# Fitting an antibody to a receiver domain

An aspartate on a strand of the target sits at the heart of this site, ringed by antibody tyrosines, an asparagine and two basic side chains. The target is a Cyclic-phosphate processing Receiver domain-containing protein, and the binder is an antibody Fv. All structures and binding effects here are computed rather than measured, and may be mistaken.

Target: MSYDMFLDDERLPPTNRPGKPERDWVIVRSYQQAVDYIEENGFPRFISFDHDLGEAKETGYDFAKWLISQDIDKMWMPEDFDFYVHSQNPIGKLNIEKAFESYFNYLEMQSEKL

Starting design: VH: QVQLQESGPGLVKPSETLSLTCTVSGGSVLTYDHYWGWIRQPPGKGLEWIGSINDYERAYYNPSLKSRVTISVDTSKNQFSLKMNSMTAADTAVYYCARLERVVLGGGKEKVSRYFQYWGQGTLVTVSS VL: QSALTQPPSVSGAPGQRVAISCTGSSALVGGGLAVHWYQQLPRTAPKLLIYGNSNRPSGVPDRFSGSQSGTSASLVITGLQPEDEADYFCQSHYERTKRAVFGTGTKVTVL

In silico complex, binder last:
């Protein structure tokens, strides 16, 4: 069963968004909690990322890099995986977005060589 | 039933910015898992996807146009919009808005694709001095 | 750039069968990827004809059918009618990059 993940050290996902059904969010509060949940329950269909995760060393960008490394090894990511970066940190947001963009472009180019 | 209607200027001067709006009725522009797209067709030629925007307002663009295109949503008016900078004669085309639908092929962890279920009527944009 | 190739034109007499190919790389057509088809009558917007290789939306006659094999997809029109004279486009979608790609288009002429 697919699920959506919300990574934030403090905040809750928005509710009652205009024109949208409420998501069944799995809320994780740290890098390690996110990793542990995915290793136990599989790769989510959708992730909303924060970047700054309180006083922890690992960031949302570190988590994005971990996700990509897992997909390189396991081809685990759902094909329709998508994401949003809700972080107010513009550098962190850009880094996460570019990491996935670069990876997905790489995957597309690899499939075209066949 | 969902209906889409393009609106905006039919004439744009070279180097200026095109601004088009698609008004959605019979549904919400932020409906879960629905994407909204812009497609253009130069006279007598084929269809070219410009970009799409998802239900989280993340936009995706044709790489050939990405540097000069912005797609956005105005939820208060139930609209989504296209801005395209630095217009040239080569950008003369009929511009369509459309809603993308999702389909899953096979069972289990199968392939996912998207197609354009509902289209606006199209609006001709001419780039001329 | 389009990487989905269609014949520029096909023709047939009323009542006959025509087939339109849509050929691309395995990233666009092969491997269980979906191809979708649109009919564009003169001076009108495209209309969805087939989605997910072979599904007909409500209101599309069963004389239109789609299939996919290898790196090629096909739209078949049986019992060709004068109103089928139109342009036909295939379309694929890269789900990971969310990129949509349209075929080069085929004009169907009814003789």
């Amino acid at each position: 069963m697919s699920y959506d993940m919300f990574l934030d050290d403090e905040r809750l996902p928005p509710t009652n968004r205009p024109g949208k059904p409420e998501r069944d969010w799995v809320i994780v509060r740290s890098y390690q909690q996110a990793v542990d949940y995915i290793e136990e329950n599989g790769f989510p269909r959708f992730i909303s990322f924060d970047h700054d995760l309180g006083e922890a060393k690992e960031t949302g960008y570190d988590f994005a890099k971990w996700l990509i490394s897992q997909d390189i090894d396991k081809m685990w990511m759902p094909e329709d995986f998508d994401f949003y970066v809700h972080s107010q940190n513009p550098i962190g947001k850009l880094n996460i977005e570019k990491a996935f963009e670069s990876y997905f472009n790489y995957l597309e180019m690899q499939s075209e060589k066949l | 039933q969902v209906q889409l209607q393009e609106s905006g200027p039919g004439l744009v001067k070279p180097s200026e910015t095109l601004s088009l709006t698609c008004t959605v009725s019979g549904g919400s522009v932020l409906t879960y898992d629905h994407y909204w797209g812009w497609i253009r067709q130069p006279p007598g030629k084929g269809l070219e996807w410009i970009g799409s925007i998802n239900d989280y307002e993340r936009a995706y663009y044709n790489p050939s146009l990405k540097s000069r295109v912005t797609i956005s949503v105005d939820t208060s008016k139930n609209q989504f919009s296209l801005k395209m900078n630095s217009m040239t004669a080569a950008d003369t085309a009929v511009y369509y808005c459309a809603r993308l639908e999702r389909v899953v092929l096979g069972g289990g962890k199968e392939k996912v694709s998207r197609y354009f279920q509902y289209w606006g009527q199209g609006t001709l944009v001419t780039v001329s001095s | 750039q389009s990487a989905l190739t269609q014949p520029p034109s096909v023709s047939g007499a009323p009542g006959q069968r025509v087939a339109i190919s849509c050929t691309g790389s395995s990233a666009l057509v092969g491997g269980g990827l979906a191809v979708h088809w649109y009919q564009q009558l003169p001076r009108t917007a495209p209309k969805l004809l087939i989605y997910g290789n072979s599904n007909r939306p409500s209101g599309v006659p069963d004389r239109f059918s789609g299939s996919q094999s290898g790196t090629s997809a096909s739209l078949v029109i049986t019992g060709l009618q004068p109103e089928d004279e139109a342009d036909y486009f295939c379309q694929s979608h890269y789900e990971r990059t969310k990129r949509a790609v349209f075929g080069t288009g085929t004009k169907v002429t009814v003789l």

H: and L: mark the binder's heavy and light chains, each numbered sequentially. Unprefixed residues, like that aspartate, Asp82, are the target's. Each variant is made from, and compared with, the incumbent, the best design so far.

## Variant 1

Problem: What happens when H:V112M in CDR-H3 joins L:R96Y in CDR-L3?

Solution: Predicted binding is about unchanged, so the start remains the incumbent. H:Met112 still rests against Asp80 but loses valine's backbone hydrogen bond to Glu79. L:Tyr96 keeps arginine's contacts with Met77, Phe104 and Leu107, trading a hydrogen bond to Pro78's backbone for packing against Pro78 and Glu79. Gains and losses may cancel.

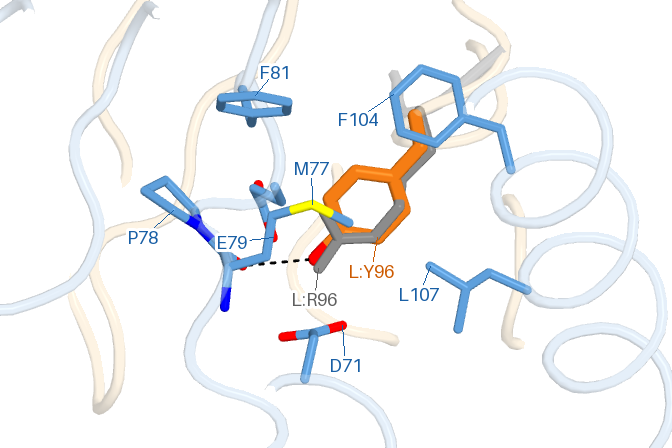
L:R96Y near Met77, Pro78 and Phe104, with the old side chain gray, the new one orange and target residues blue. The close-ups each come from a single predicted structure, whose polar contacts are dashed; the description keeps to bonds found in a majority of the models.

## Variant 2

Problem: How does L:E95S, which shortens a CDR-L3 side chain, fare?

Solution: The swap is predicted to boost binding and is kept. Glutamate lies against Glu79 and Asp80, whereas serine only grazes Glu79. Withdrawing a negative charge from this acidic loop probably outweighs the lost packing.

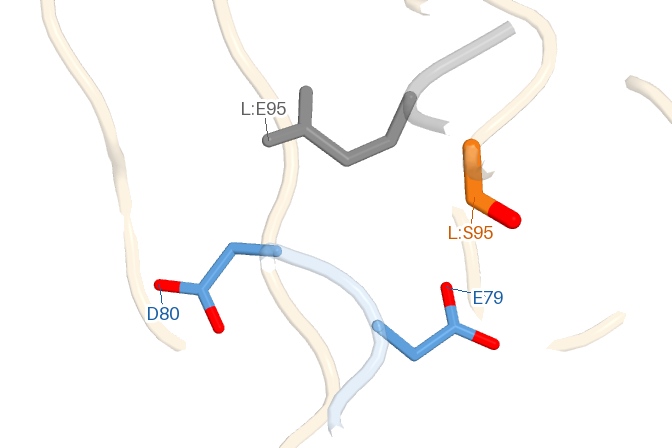
L:E95S beside Glu79 and Asp80.

## Variant 3

Problem: Does H:K111R, exchanging one positive residue for another in CDR-H3, matter?

Solution: The modelled interaction gets stronger, giving a new incumbent. Lysine hardly reaches Glu79, but arginine lies against it and forms a salt bridge, plausibly through its longer reach and broad guanidinium group.

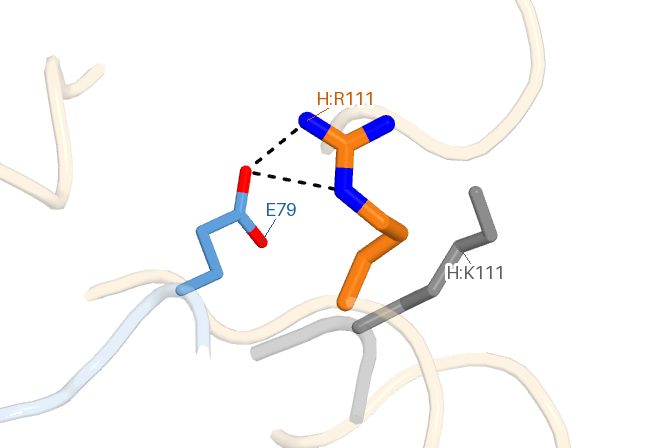
H:K111R beside Glu79.

## Variant 4

Problem: What follows from H:T31S in CDR-H1 together with H:D55Q in CDR-H2?

Solution: The pair is computed to be unfavorable and is dropped. Neither H:Thr31 nor its replacement steadily touches the target. H:Asp55 forms a salt bridge with Arg23, which neutral glutamine merely brushes. That loss is the likelier cause, though the swaps are not separated.

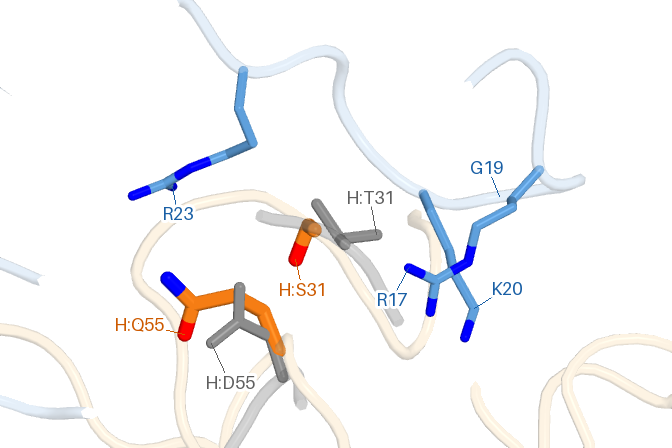
H:D55Q and H:T31S with Gly19, Lys20 and Arg23.

## Variant 5

Problem: And if H:D55Q comes with H:S28L in CDR-H1?

Solution: The modelled interaction gets much weaker, and the incumbent stays. The Arg23 bridge disappears again, and H:Leu28 loses serine's faint touch on Gly19. The contacts do not explain why this drop is so large.

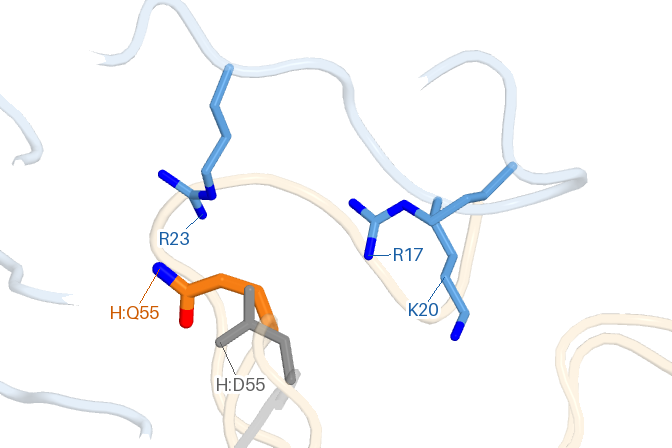
H:D55Q with Arg17, Lys20 and Arg23.

## Variant 6

Problem: What do two bulkier residues, L:S26I in CDR-L1 and L:S95Y in CDR-L3, do?

Solution: Together they are predicted to diminish binding, and are set aside. L:Ile26 settles against Leu114, which serine scarcely reaches, while L:Tyr95 lies against Glu79, as the incumbent's serine now does. A large ring may suit that acidic loop poorly, but the contacts show no clear culprit.

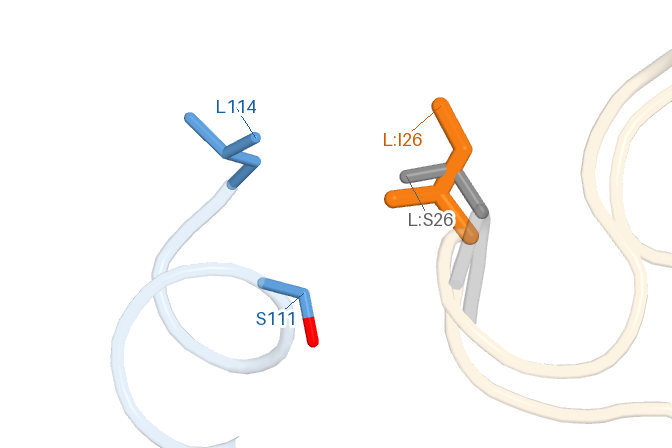
L:S26I near Ser111 and Leu114.

## Variant 7

Problem: What comes of removing a CDR-H3 charge with H:R102N?

Solution: This is predicted to destabilize the complex, so arginine stays. H:Arg102 sits near the like-charged Arg45 but forms a salt bridge with Asp80; asparagine holds neither contact. The bridges from H:Asp33 to Arg45 and H:Asp55 to Arg23 also vanish. Relieving repulsion apparently cannot repay these losses.

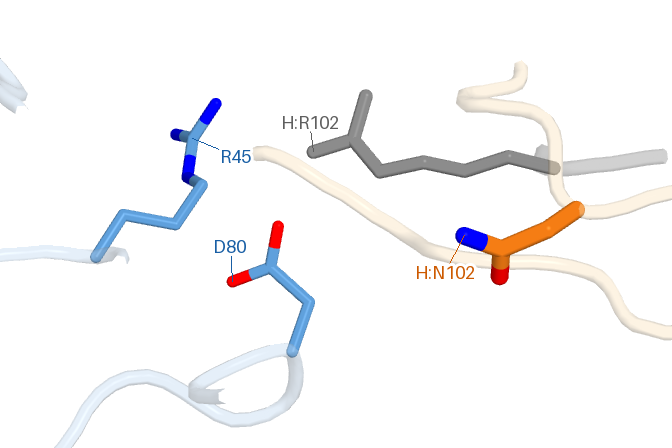
H:R102N with Arg45 and Asp80.

## Variant 8

Problem: How does the design take H:Y32P in CDR-H1 plus H:R114K in CDR-H3?

Solution: Predicted binding diminishes, and neither swap is kept. H:Tyr32 leans on Arg23, whereas proline meets Pro21 instead. H:Lys114 avoids arginine's close approach to Arg45. Losing the aromatic contact or constraining the loop may outweigh that electrostatic relief.

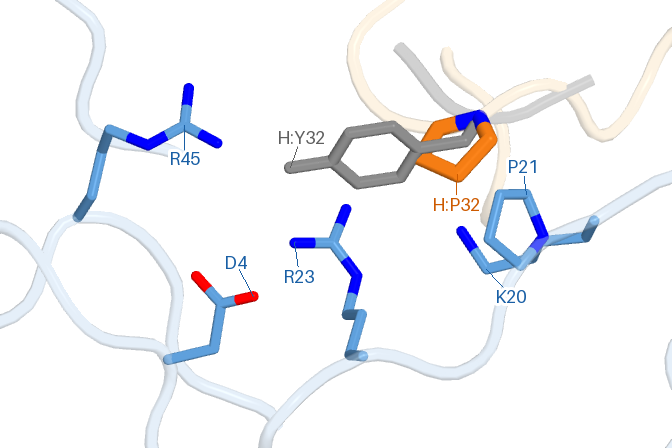
H:Y32P near Pro21, Arg23 and Arg45.

## Variant 9

Problem: What about H:T31I and H:W36L, both in CDR-H1?

Solution: The combination is computed to be favorable and becomes the incumbent. Neither original residue has a steady target contact, and afterward only H:Ile31 skims Pro21. Elsewhere, H:Asp55 gains packing against Pro21, and framework H:Thr75 against Gly19 and Lys20. The binder may sit better on this target loop, though neither swap can be credited alone.

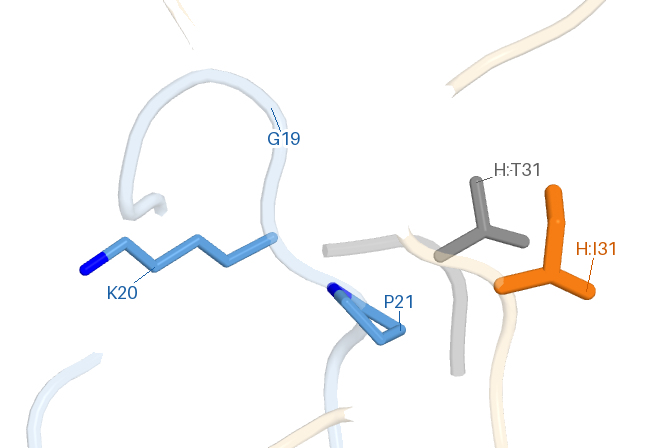
H:T31I near Gly19, Lys20 and Pro21.

## Variant 10

Problem: What does H:Y35E, putting an acid into CDR-H1, bring?

Solution: It is predicted to destabilize the complex greatly and is discarded. H:Tyr35 hydrogen-bonds to Asp82, while glutamate sets a negative charge beside that carboxylate, probably repelling it. The bridge from H:Asp33 to Arg45 is lost too.

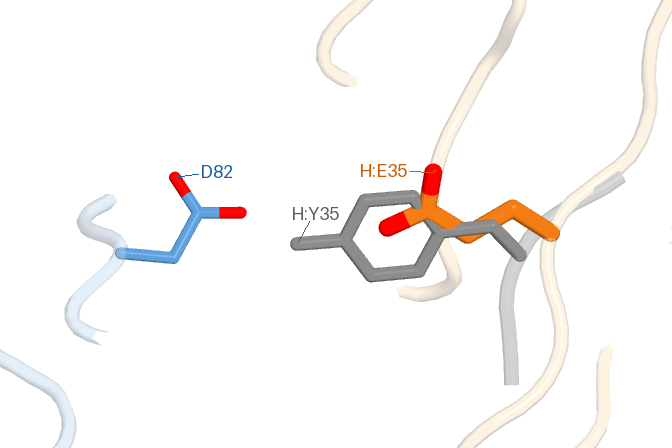
H:Y35E beside Asp82.

## Variant 11

Problem: How does H:D55N, an amide of nearly the same shape, compare in CDR-H2?

Solution: The modelled interaction weakens, so aspartate remains. Asparagine gives up the Pro21 packing and the salt bridge, keeping only a light touch on Arg23. This lone swap agrees with both glutamine variants, suggesting that the charge itself matters.

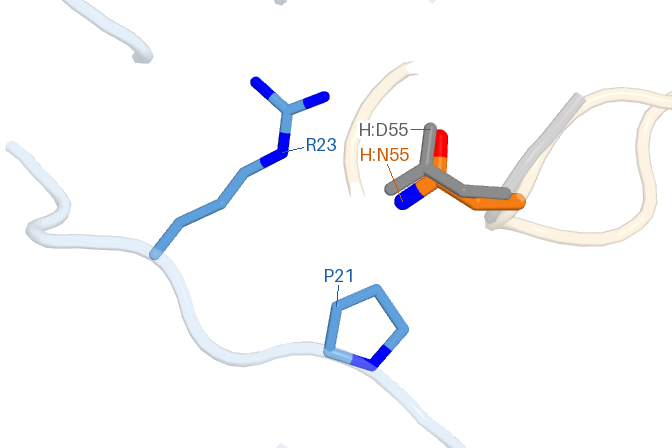
H:D55N with Pro21 and Arg23.

## Variant 12

Problem: What results when H:D33Y in CDR-H1 accompanies L:S26I in CDR-L1?

Solution: The pair is predicted to stabilize the complex, and both carry forward. H:Asp33 bridges to Arg45 but lies near the like-charged Asp80. Tyrosine instead hydrogen-bonds to the backbones of Arg45, Asp80 and Asp82, and nestles against Arg45, Phe46 and Asp80. L:Ile26 again meets Leu114. Since it also appears in an unfavorable pair, tyrosine seems the likelier contributor, though it is never tested alone.

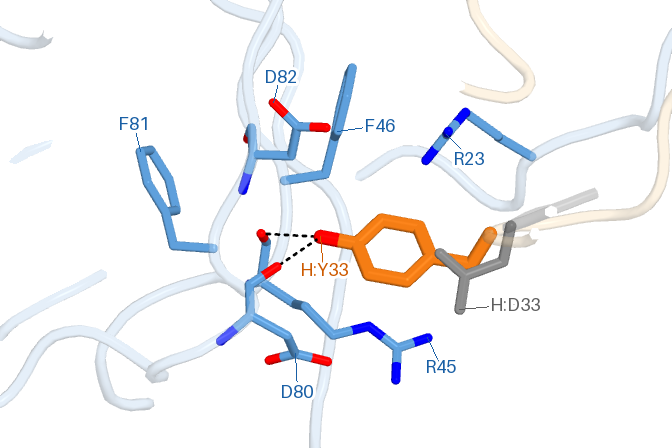
H:D33Y among Arg45, Phe46, Asp80 and Asp82.

## Variant 13

Problem: What does one extra carbon, from H:V112I in CDR-H3, do?

Solution: Computed binding holds roughly level, and the incumbent stands. Isoleucine preserves the backbone hydrogen bond to Glu79 and the Asp80 contact, adding packing against Glu79 without evident benefit.

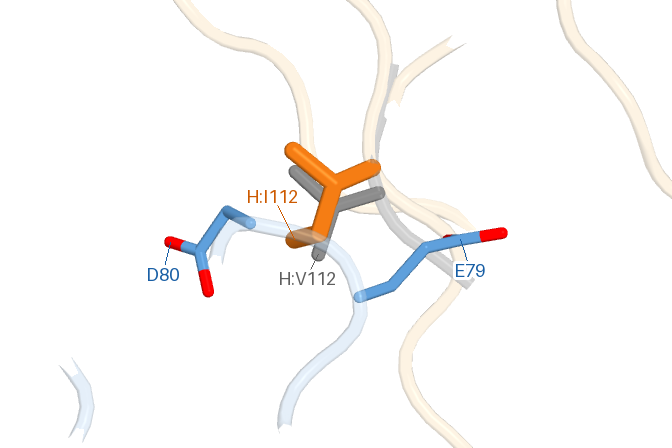
H:V112I beside Glu79 and Asp80.

## Variant 14

Problem: Where does H:Y56P in CDR-H2 lead?

Solution: The swap is computed to be highly unfavorable and is rejected. H:Tyr56 fits against Arg23, Trp25, Phe46 and Tyr84. The proline variant cannot be placed reliably on the target, so its contacts are unknown. Vacating this largely aromatic patch and restricting the backbone are both plausible causes.

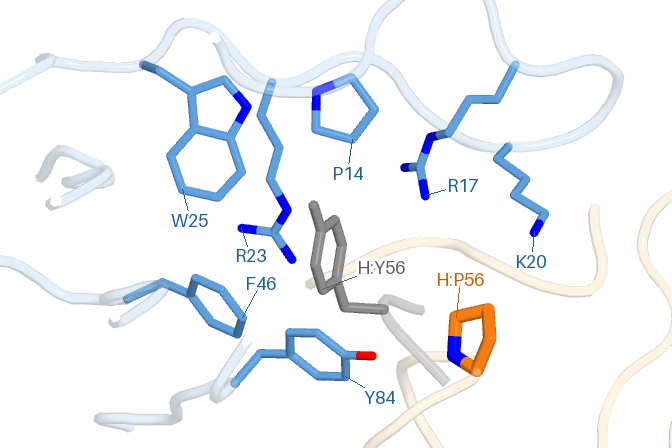
H:Y56P laid onto the incumbent's pose, with Arg23, Trp25, Phe46 and Tyr84.

## The resulting design

Variant 12 is the overall best, with far stronger predicted binding than the start and a confidently modelled interface. It carries H:T31I, H:D33Y, H:W36L, H:K111R, L:S26I and L:E95S.

Final design: VH: QVQLQESGPGLVKPSETLSLTCTVSGGSVLIYYHYLGWIRQPPGKGLEWIGSINDYERAYYNPSLKSRVTISVDTSKNQFSLKMNSMTAADTAVYYCARLERVVLGGGKERVSRYFQYWGQGTLVTVSS VL: QSALTQPPSVSGAPGQRVAISCTGSIALVGGGLAVHWYQQLPRTAPKLLIYGNSNRPSGVPDRFSGSQSGTSASLVITGLQPEDEADYFCQSHYSRTKRAVFGTGTKVTVL

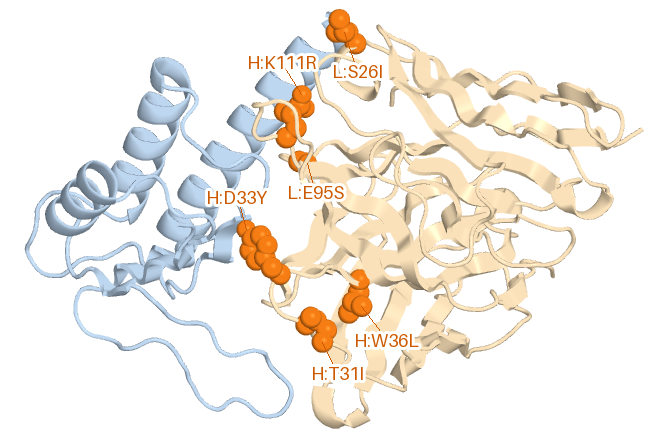
The final complex, with the target pale blue, the binder pale orange and side chains that differ from the start as orange spheres.

What, then, does this target want? The predictions favor tyrosines at the core: H:Tyr35 bonding to Asp82, H:Tyr56 on the aromatic patch and, judging from paired swaps, H:Tyr32 against Arg23 and H:Tyr33 reaching the target's backbone. Around them they favor complementary charges, with H:Asp55 facing Arg23, H:Arg102 facing Asp80 and H:Arg111 facing Glu79, plus the small, neutral L:Ser95 by the acidic loop. Enlarging H:Val112 shows no predicted advantage. The predictions argue against placing acids beside Glu79, Asp80 or Asp82, neutralizing H:Asp55 or H:Arg102, and replacing contacting tyrosines with proline.